The target is the tRNA-binding domain of methionine–tRNA ligase from Helicobacter pylori.

Target sequence: DFKKVEIKVGLIKEAQRIEKSNKLLRLKVDLGENRLRQIISGIALDYEPESLVGQMVCVVANLKPAKLMGEMSEGMILAVRDNDNLALISPTREKIAGSLIS

Starting antibody Fv, numbered sequentially along each chain: VH: QVQLVQSGAEVKKPGASVKVSCKASGYTFTSYAMHWVRQAPGQGLEWMGYIYLDMGYTKYAQNFQDRVTMTRDTSISTAYMELSRLRSDDTAVYYCAREFQEAGGDELDYWGQGTTVTVSS VL: DIVMSQSPSSLSASVGDRVTITCKSSQSLLLSRSGKNYLAWYQQKPGKSPKLLIYWASNRESGVPDRFSGSGSGTDFTLTISSLQPEDFATYYCQQALIPSTFGQGTKLEIK

In silico complex, binder last:
């Protein structure tokens, strides 16, 4: 399964809470595509939207779009959880949005 | 027409693990989170956690954090809950339940029939 | 954790009675962004799975009879059955659905 997955570096340009959800955030992510991808992510209990703008993340970029709470999501942000803490996965150095991860 | 069908009853010894399955039909499986809730004999409902089925993100109740694993196989529309290091007080009916998207919280609109897990020496 | 307390723990009533069950939370369930109280009510009959009755404190789920109503805000909530029917004898649970979910301990409603 990993061999079929394309993971790219994304830059979070916008992050908003979804009005009715305590668990989902709406993210607009730059993957170097001359548009922002909308990604719905279940990280609202762990991150404030304001802290995410400008963060680099790792994005599974080749998934079929999915619908969550009536909103389309065009990718999945990679995260690690241990115990009660969820952490986003990010490059240790700044990289260009859209860079392929191998 | 939404249906959640769970695997059959299990009898386990202390220290063992159990994995309960929950097969979904009648809706788009990956568009909803799946929750797990248990109920010990004569007791109330105890929330165990959820999994977002397309993303794989999980959130577990603190009491289960080190013993529970929730997974899914999207190719067969099936969610799984595995509880390890079983104790006699883990004897309960275990339910899967679909998150009610209209409300946006942890509300649960459709429930599986329940799977009885009995832990005895 | 948000603690949910239901009262009474059990009650006996006759068909046709008006029944009131209360639920209190240790913290407010109002999410100001949505203006909603994340309090739900479930019905569970013996040997059966729970059934969602009410969400957002007062909204009936599809197919739930009008005799079921919910009210309250913040930390104090009430489920009312205005004219009890034979099929309503069950255990009722409240649930806070705002942060890692918790249920009340249940209220068993028995026929008198």
């Amino acid at each position: 399964d990993f061999k079929k997955v394309e993971i790219k570096v994304g830059l979070i340009k916008e992050a908003q809470r979804i009005e009715k959800s305590n668990k989902l955030l709406r993210l607009k992510v730059d993957l170097g595509e001359n548009r922002l991808r909308q990604i719905i992510s279940g990280i609202a209990l762990d991150y404030e939207p304001e802290s995410l703008v400008g963060q680099m993340v790792c994005v599974v970029a080749n998934l079929k779009p999915a619908k969550l709470m009536g909103e389309m999501s065009e990718g999945m942000i990679l995260a690690v959880r241990d115990n009660d803490n969820l952490a986003l996965i990010s490059p240790t150095r700044e990289k260009i949005a859209g860079s392929l991860i191998s | 027409q939404v249906q959640l069908v769970q695997s059959g009853a299990e009898v386990k010894k202390p220290g063992a693990s159990v994995k309960v399955s929950c097969k979904a039909s009648g809706y788009t499986f990956t568009s909803y989170a799946m929750h797990w809730v248990r109920q010990a004999p004569g007791q109330g409902l105890e929330w165990m956690g959820y999994i977002y089925l397309d993303m794989g993100y999980t959130k577990y109740a603190q009491n289960f954090q080190d013993r529970v694993t929730m997974t899914r196989d999207t190719s067969i529309s099936t969610a799984y809950m595995e509880l390890s290091r079983l104790r006699s007080d883990d004897t309960a009916v275990y339910y899967c339940a679909r998150e009610f998207q209209e409300a946006g919280g942890d509300e649960l609109d459709y429930w599986g029939q329940g799977t009885t897990v009995t832990v005895s020496s | 954790d948000i603690v949910m307390s239901q009262s009474p723990s059990s009650l006996s009533a006759s068909v046709g009675d008006r029944v009131t069950i209360t639920c209190k939370s240790s913290q407010s369930l109002l999410l100001s962004r949505s203006g909603k109280n994340y309090l739900a009510w479930y019905q569970q009959k013996p040997g059966k799975s729970p059934k969602l009755l009410i969400y957002w404190a007062s909204n009936r789920e599809s197919g739930v009879p009008d005799r079921f109503s919910g009210s309250g805000s913040g930390t104090d909530f009430t489920l009312t059955i205005s004219s009890l029917q034979p099929e309503d004898f069950a255990t009722y649970y409240c649930q806070q659905a705002l942060i890692p979910s918790t249920f009340g301990q249940g209220t068993k409603l028995e026929i008198k």

All structures and shifts in binding described here come from computation, not from experiment.

## Variant 1: heavy-chain Y52F

Heavy-chain Y52F, in CDR-H2, leaves predicted binding about level, so the starting design remains the reference. Both rings rest against target Lys23 and Leu24, with phenylalanine trading a contact with Leu68 for one with Gly42. The tyrosine hydroxyl appears to add little.

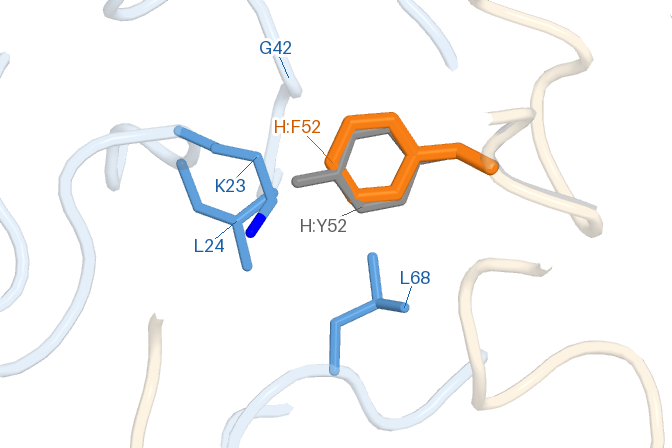
Heavy-chain Y52F, with the old side chain in gray, the new one in orange, and target Lys23, Leu24, Gly42 and Leu68 in blue. Here and below, any dashes link polar atoms that lie close in one sampled model; the text follows the consensus of the predictions, so the two can differ.

## Variant 2: heavy-chain E102D

Shortening an acidic CDR-H3 side chain with heavy-chain E102D is neutral in silico and is not kept. Glutamate only grazes target Lys20, and aspartate does the same while preserving the charge.

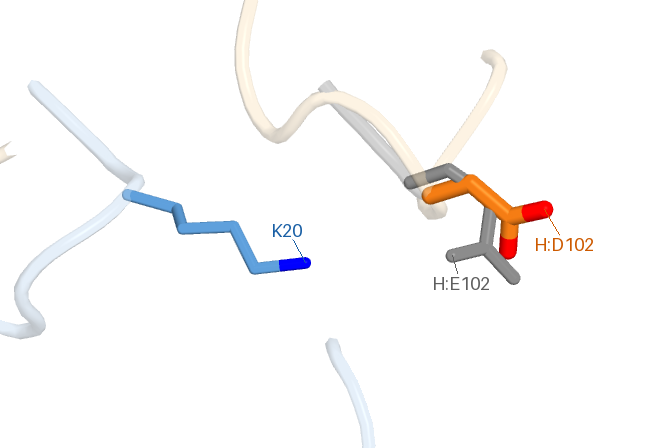
Heavy-chain E102D beside target Lys20.

## Variant 3: heavy-chain G104A

Heavy-chain G104A brings a large predicted loss. This CDR-H3 glycine lightly brushes target Lys20, Ser21, Asn22 and Met69, and the alanine variant cannot be placed reliably on the target. There may be no room for even a methyl group, or the loop may need backbone angles that favor glycine.

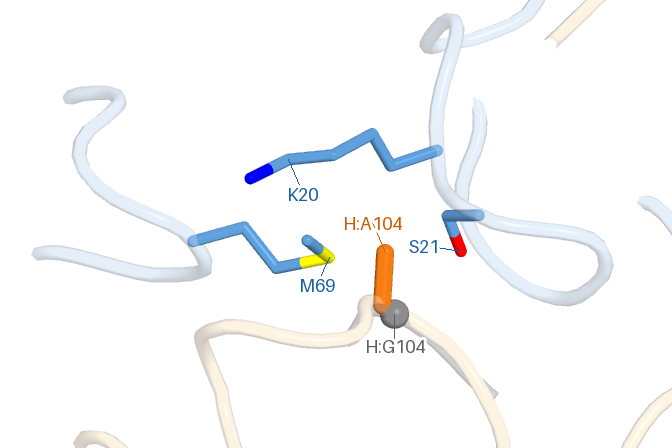
Heavy-chain G104A laid onto the earlier design's pose, with target Lys20, Ser21 and Met69.

## Variant 4: heavy-chain A103D

The neighboring change, heavy-chain A103D, is expected to hurt. Alanine makes only marginal contact with target Lys20. Although an acid might seem a good partner for that lysine, the variant yields no dependable bound structure, so contacts cannot explain the result.

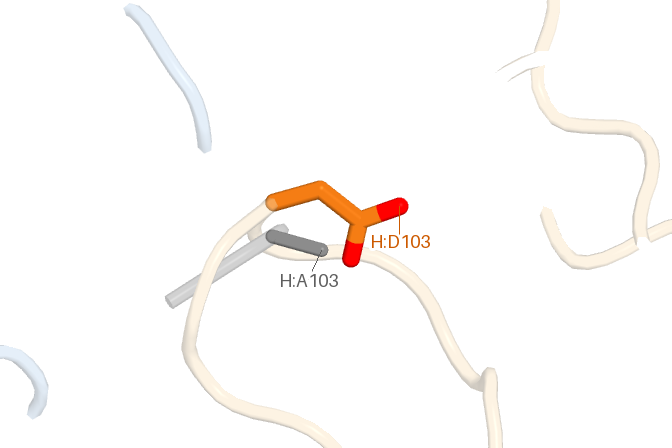
Heavy-chain A103D, with no target residue near enough to be drawn.

## Variant 5: light-chain L98V

Light-chain L98V is predicted to destabilize the complex severely. The CDR-L3 leucine leans on target Asn22 and hydrogen-bonds to it through its own backbone, whereas the valine variant's binding mode is uncertain. Valine branches right beside the backbone, which could distort the loop.

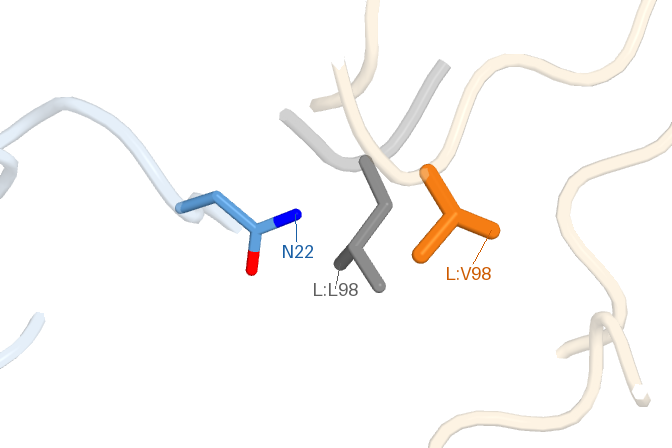
Light-chain L98V next to target Asn22.

## Variant 6: heavy-chain G105N

Heavy-chain G105N outperforms the reference in silico and takes its place. Glycine offers a backbone hydrogen bond to target Lys23. Asparagine instead sits against target Ser21 and hydrogen-bonds to the backbone of Asn22, while light-chain Arg33 gains a hydrogen bond to that same residue. A compact amide plausibly suits the exposed polar groups of this target loop.

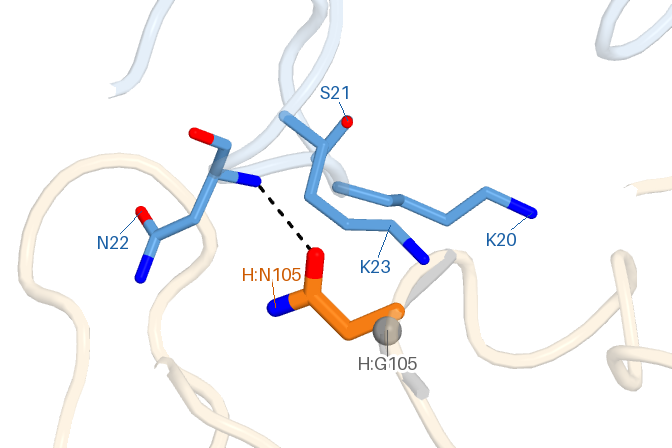
Heavy-chain G105N with target Lys20, Ser21, Asn22 and Lys23.

## Variant 7: heavy-chain Y52F

With heavy-chain Asn105 in place, heavy-chain Y52F again makes no appreciable difference to predicted binding. Phenylalanine retains the contacts with target Lys23 and Leu24 and adds Gly42, suggesting that the ring is what matters. Tyrosine stays.

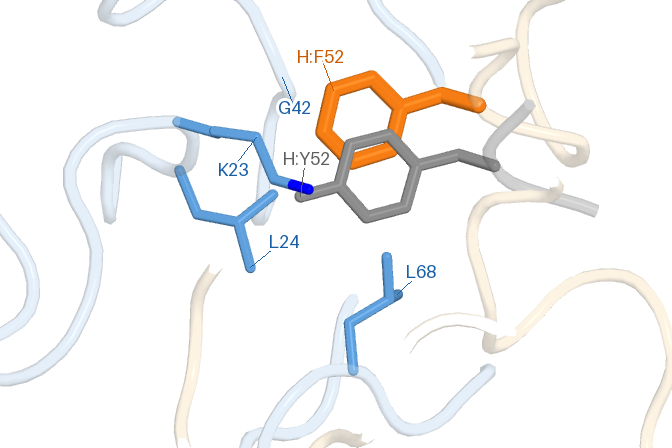
Heavy-chain Y52F among target Lys23, Leu24, Gly42 and Leu68.

## Variant 8: heavy-chain T58S

The heavy-chain T58S variant is predicted to bind about as well as the reference and is set aside. Threonine scarcely reaches target Arg81, while serine forms a hydrogen bond to it through the CDR-H2 backbone. Threonine makes that bond in the starting design too, so it is not particular to serine.

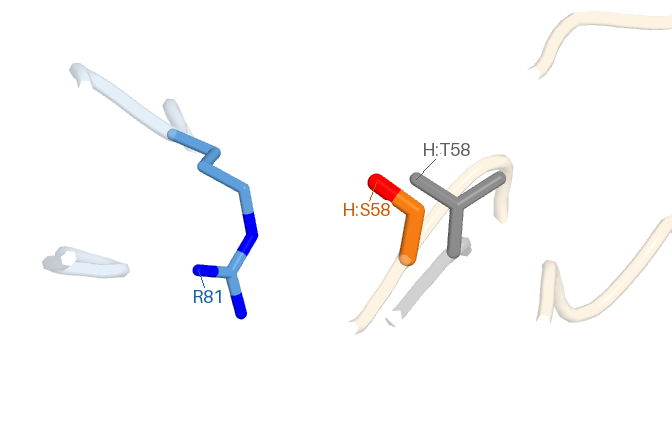
Heavy-chain T58S near target Arg81.

## Variant 9: heavy-chain S31R

Heavy-chain S31R, in CDR-H1, underperforms in silico. Serine's hydrogen bond to the backbone of target Lys67 gives way to arginine lying against Ala66. Heavy-chain Gln101 also loses contact with target Met69, and new CDR-H2 contacts with target Asp46 and Arg81 apparently do not compensate. A short polar side chain seems better matched to this target strand.

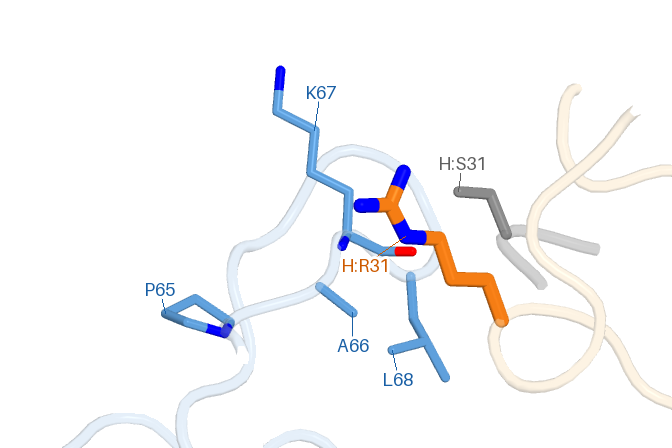
Heavy-chain S31R alongside target Pro65, Ala66, Lys67 and Leu68.

## Variant 10: light-chain L98N

Light-chain L98N gives neither a predicted gain nor a loss, and leucine is retained. In this reference leucine only skims target Asn22, whereas asparagine hydrogen-bonds to it through both backbone and side chain. Those bonds may merely replace bonds to water. Like leucine, asparagine is unbranched at its first side-chain carbon, which may be why it is tolerated where valine is not.

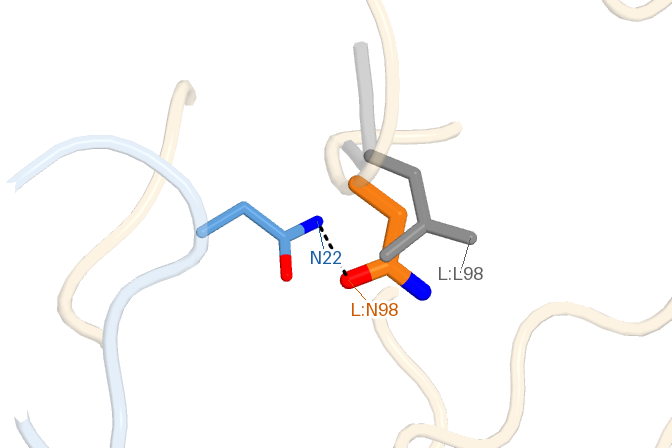
Light-chain L98N beside target Asn22.

## Variant 11: heavy-chain N105Y

With heavy-chain N105Y, the design is predicted to bind far worse. The change removes the asparagine that meets target Ser21 and the backbone of Asn22, and no trustworthy bound arrangement emerges. An aromatic ring is probably too bulky for a space that accommodates glycine or asparagine.

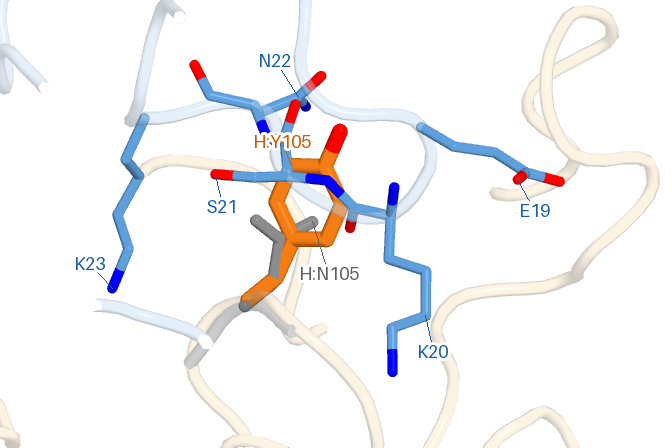
Heavy-chain N105Y superimposed on the earlier design's pose, with target Glu19 through Lys23.

## Variant 12: light-chain R33N

A predicted loss follows from light-chain R33N in CDR-L1. Arginine lies along target Arg17 and Glu19 and hydrogen-bonds to Asn22 and to the backbones of Ile18, Glu19 and Ser21. Asparagine keeps only the packing against Glu19. Arginine's reach and multiple hydrogen-bond donors seem to outweigh any repulsion from target Arg17.

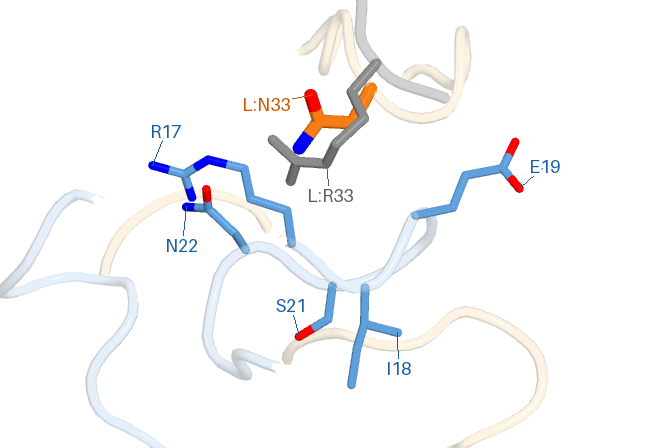
Light-chain R33N with target Arg17, Ile18, Glu19, Ser21 and Asn22.

## Variant 13: heavy-chain D54F

Heavy-chain D54F is predicted to stabilize the complex and joins G105N in the reference. The CDR-H2 aspartate hardly engages target Ala66, Leu68 and Met76, while phenylalanine settles against Leu63, Ala66 and Gly75. This largely nonpolar patch likely prefers a ring to a charge that is costly to pull out of water. In addition, heavy-chain Met55 now contacts target Leu68, and heavy-chain Lys59 forms a salt bridge with target Asp84.

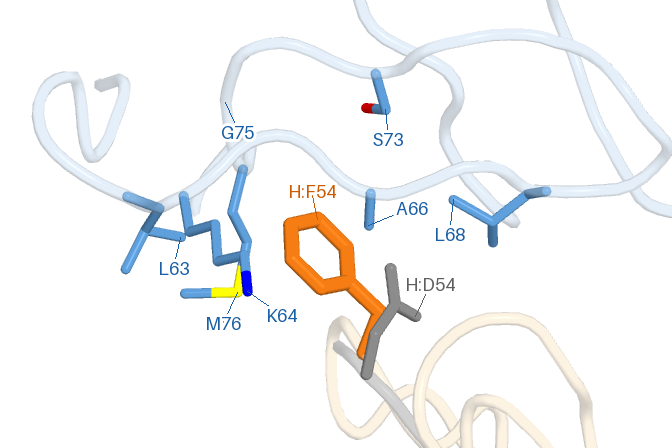
Heavy-chain D54F amid target residues including Leu63, Ala66, Leu68, Gly75 and Met76.

## Variant 14: heavy-chain N105G

Restoring glycine with heavy-chain N105G is expected to hurt, so asparagine stays. Here both residues hydrogen-bond to target Lys23 through their own backbone, but glycine gives up the contact with Ser21 and the bond to Asn22. Heavy-chain Glu102 also loses a backbone hydrogen bond to target Lys20. The amide thus appears to remain useful alongside heavy-chain Phe54.

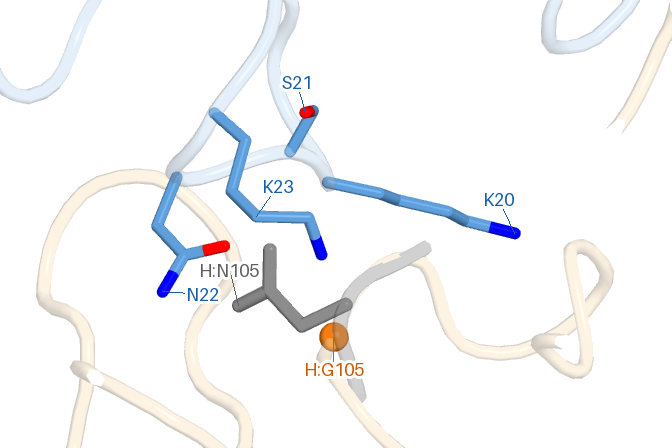
Heavy-chain N105G beside target Lys20, Ser21, Asn22 and Lys23.

## Variant 15: heavy-chain Y52F

Heavy-chain Y52F, now combined with heavy-chain Phe54, performs on a par with the reference in silico and is not adopted. Either ring contacts target Lys23, Leu24 and Gly42, so the hydroxyl looks dispensable in this setting as well.

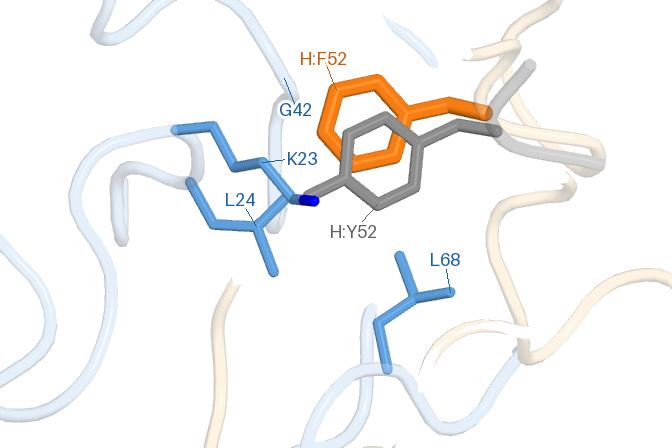
Heavy-chain Y52F with target Lys23, Leu24, Gly42 and Leu68.

## Variant 16: light-chain P100Y

Light-chain P100Y yields a predicted gain, and this variant becomes the reference. Tyrosine preserves the CDR-L3 proline's contact with target Leu45 and adds a hydrogen bond to Asp84. Elsewhere, heavy-chain Lys59 gains a salt bridge with target Asp46, while heavy-chain Asn105 no longer rests on target Ser21. The benefit may come from a side chain that serves both a nonpolar neighbor and an acidic one.

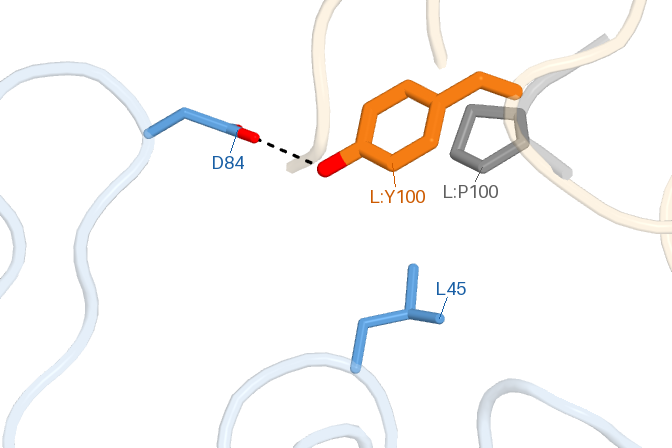
Light-chain P100Y with target Leu45 and Asp84.

## Variant 17: heavy-chain G104I

Heavy-chain G104I underperforms by a wide margin in silico. Isoleucine makes fuller contact with target Met69 than glycine does, and heavy-chain Ser31 and Phe54 pick up contacts nearby. However, hydrogen bonds disappear between heavy-chain Asn105 and target Lys23, and between light-chain Arg33 and target Asn22. Together with G104A, this suggests that a side chain here disturbs the fit against that target loop.

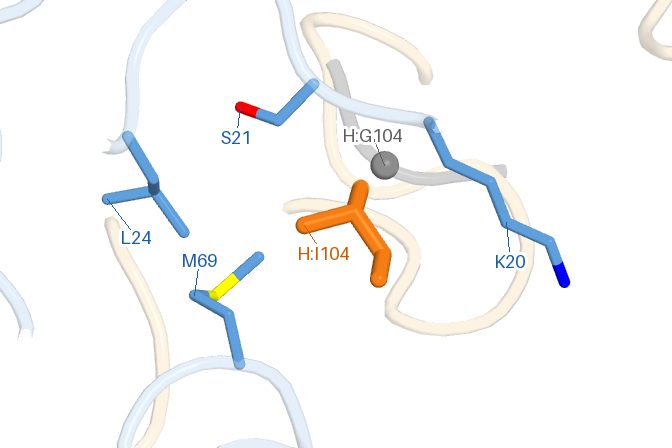
Heavy-chain G104I among target Lys20, Ser21, Leu24 and Met69.

## Variant 18: heavy-chain F54W

Enlarging the ring with heavy-chain F54W leaves predicted binding essentially unchanged, and phenylalanine stays. Tryptophan keeps the contacts with target Leu63 and Ala66 and extends to Leu68, Ser73, Gly75 and Met76. Meanwhile heavy-chain Met55 loses target Met76, so the larger ring may partly be taking over its neighbor's role.

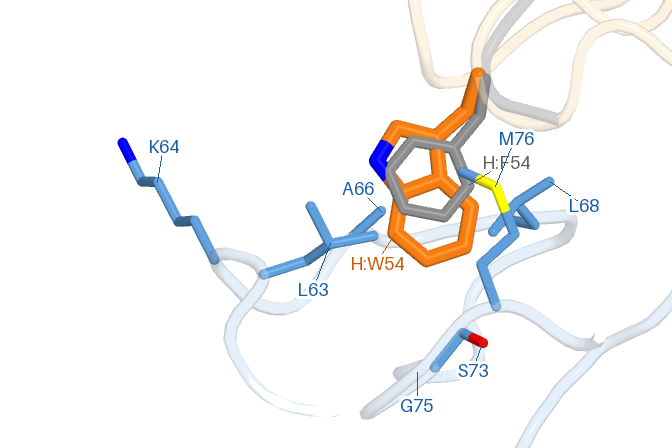
Heavy-chain F54W amid target residues including Leu63, Ala66, Leu68, Ser73, Gly75 and Met76.

## The best design

The best design carries heavy-chain D54F/G105N and light-chain P100Y, and it is predicted to bind far better than the start, with a confidently modelled interface.

Final sequence: VH: QVQLVQSGAEVKKPGASVKVSCKASGYTFTSYAMHWVRQAPGQGLEWMGYIYLFMGYTKYAQNFQDRVTMTRDTSISTAYMELSRLRSDDTAVYYCAREFQEAGNDELDYWGQGTTVTVSS VL: DIVMSQSPSSLSASVGDRVTITCKSSQSLLLSRSGKNYLAWYQQKPGKSPKLLIYWASNRESGVPDRFSGSGSGTDFTLTISSLQPEDFATYYCQQALIYSTFGQGTKLEIK

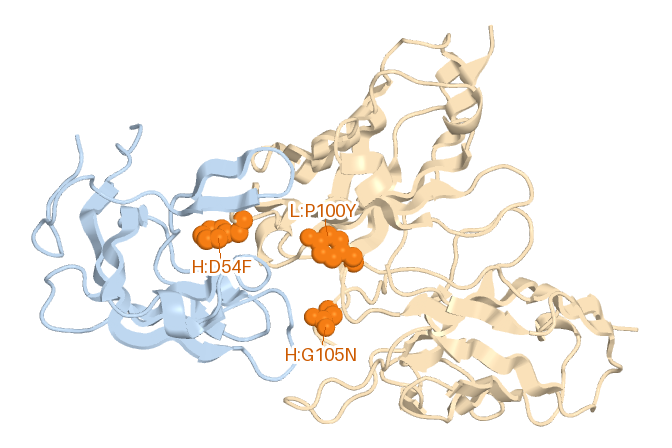
The whole final complex, with the target in pale blue, the binder in pale orange and the side chains that differ from the start as orange spheres.

## What the predictions favor

Along the target stretch from Arg17 to Leu24, the predictions favor hydrogen bonds to the backbone, supplied by a long arginine at light-chain 33 and a compact asparagine at heavy-chain 105. Target Lys23 forms salt bridges with heavy-chain Glu99 and Asp106 and lies against heavy-chain Tyr50 and Tyr52. Of those four, only Tyr52 is varied, and phenylalanine serves about equally well.

The nonpolar patch around target Leu63 and Ala66 favors an aromatic residue at heavy-chain 54, where phenylalanine is large enough. Tyrosine at light-chain 100 suits target Leu45 and Asp84, and a small serine at heavy-chain 31 suits the backbone of target Lys67. Heavy-chain Met55, Tyr57 and Lys59 also make broad modelled contacts, though no alternatives are tried there.

The predictions argue against replacing heavy-chain Gly104 and against placing a bulky ring at heavy-chain 105, aspartate at heavy-chain 103 or arginine at heavy-chain 31. They also disfavor valine at light-chain 98 and shortening light-chain Arg33 to asparagine. Extra contacts alone do not ensure a predicted gain, and they seem most useful when the existing hydrogen-bond network around target Asn22 stays intact.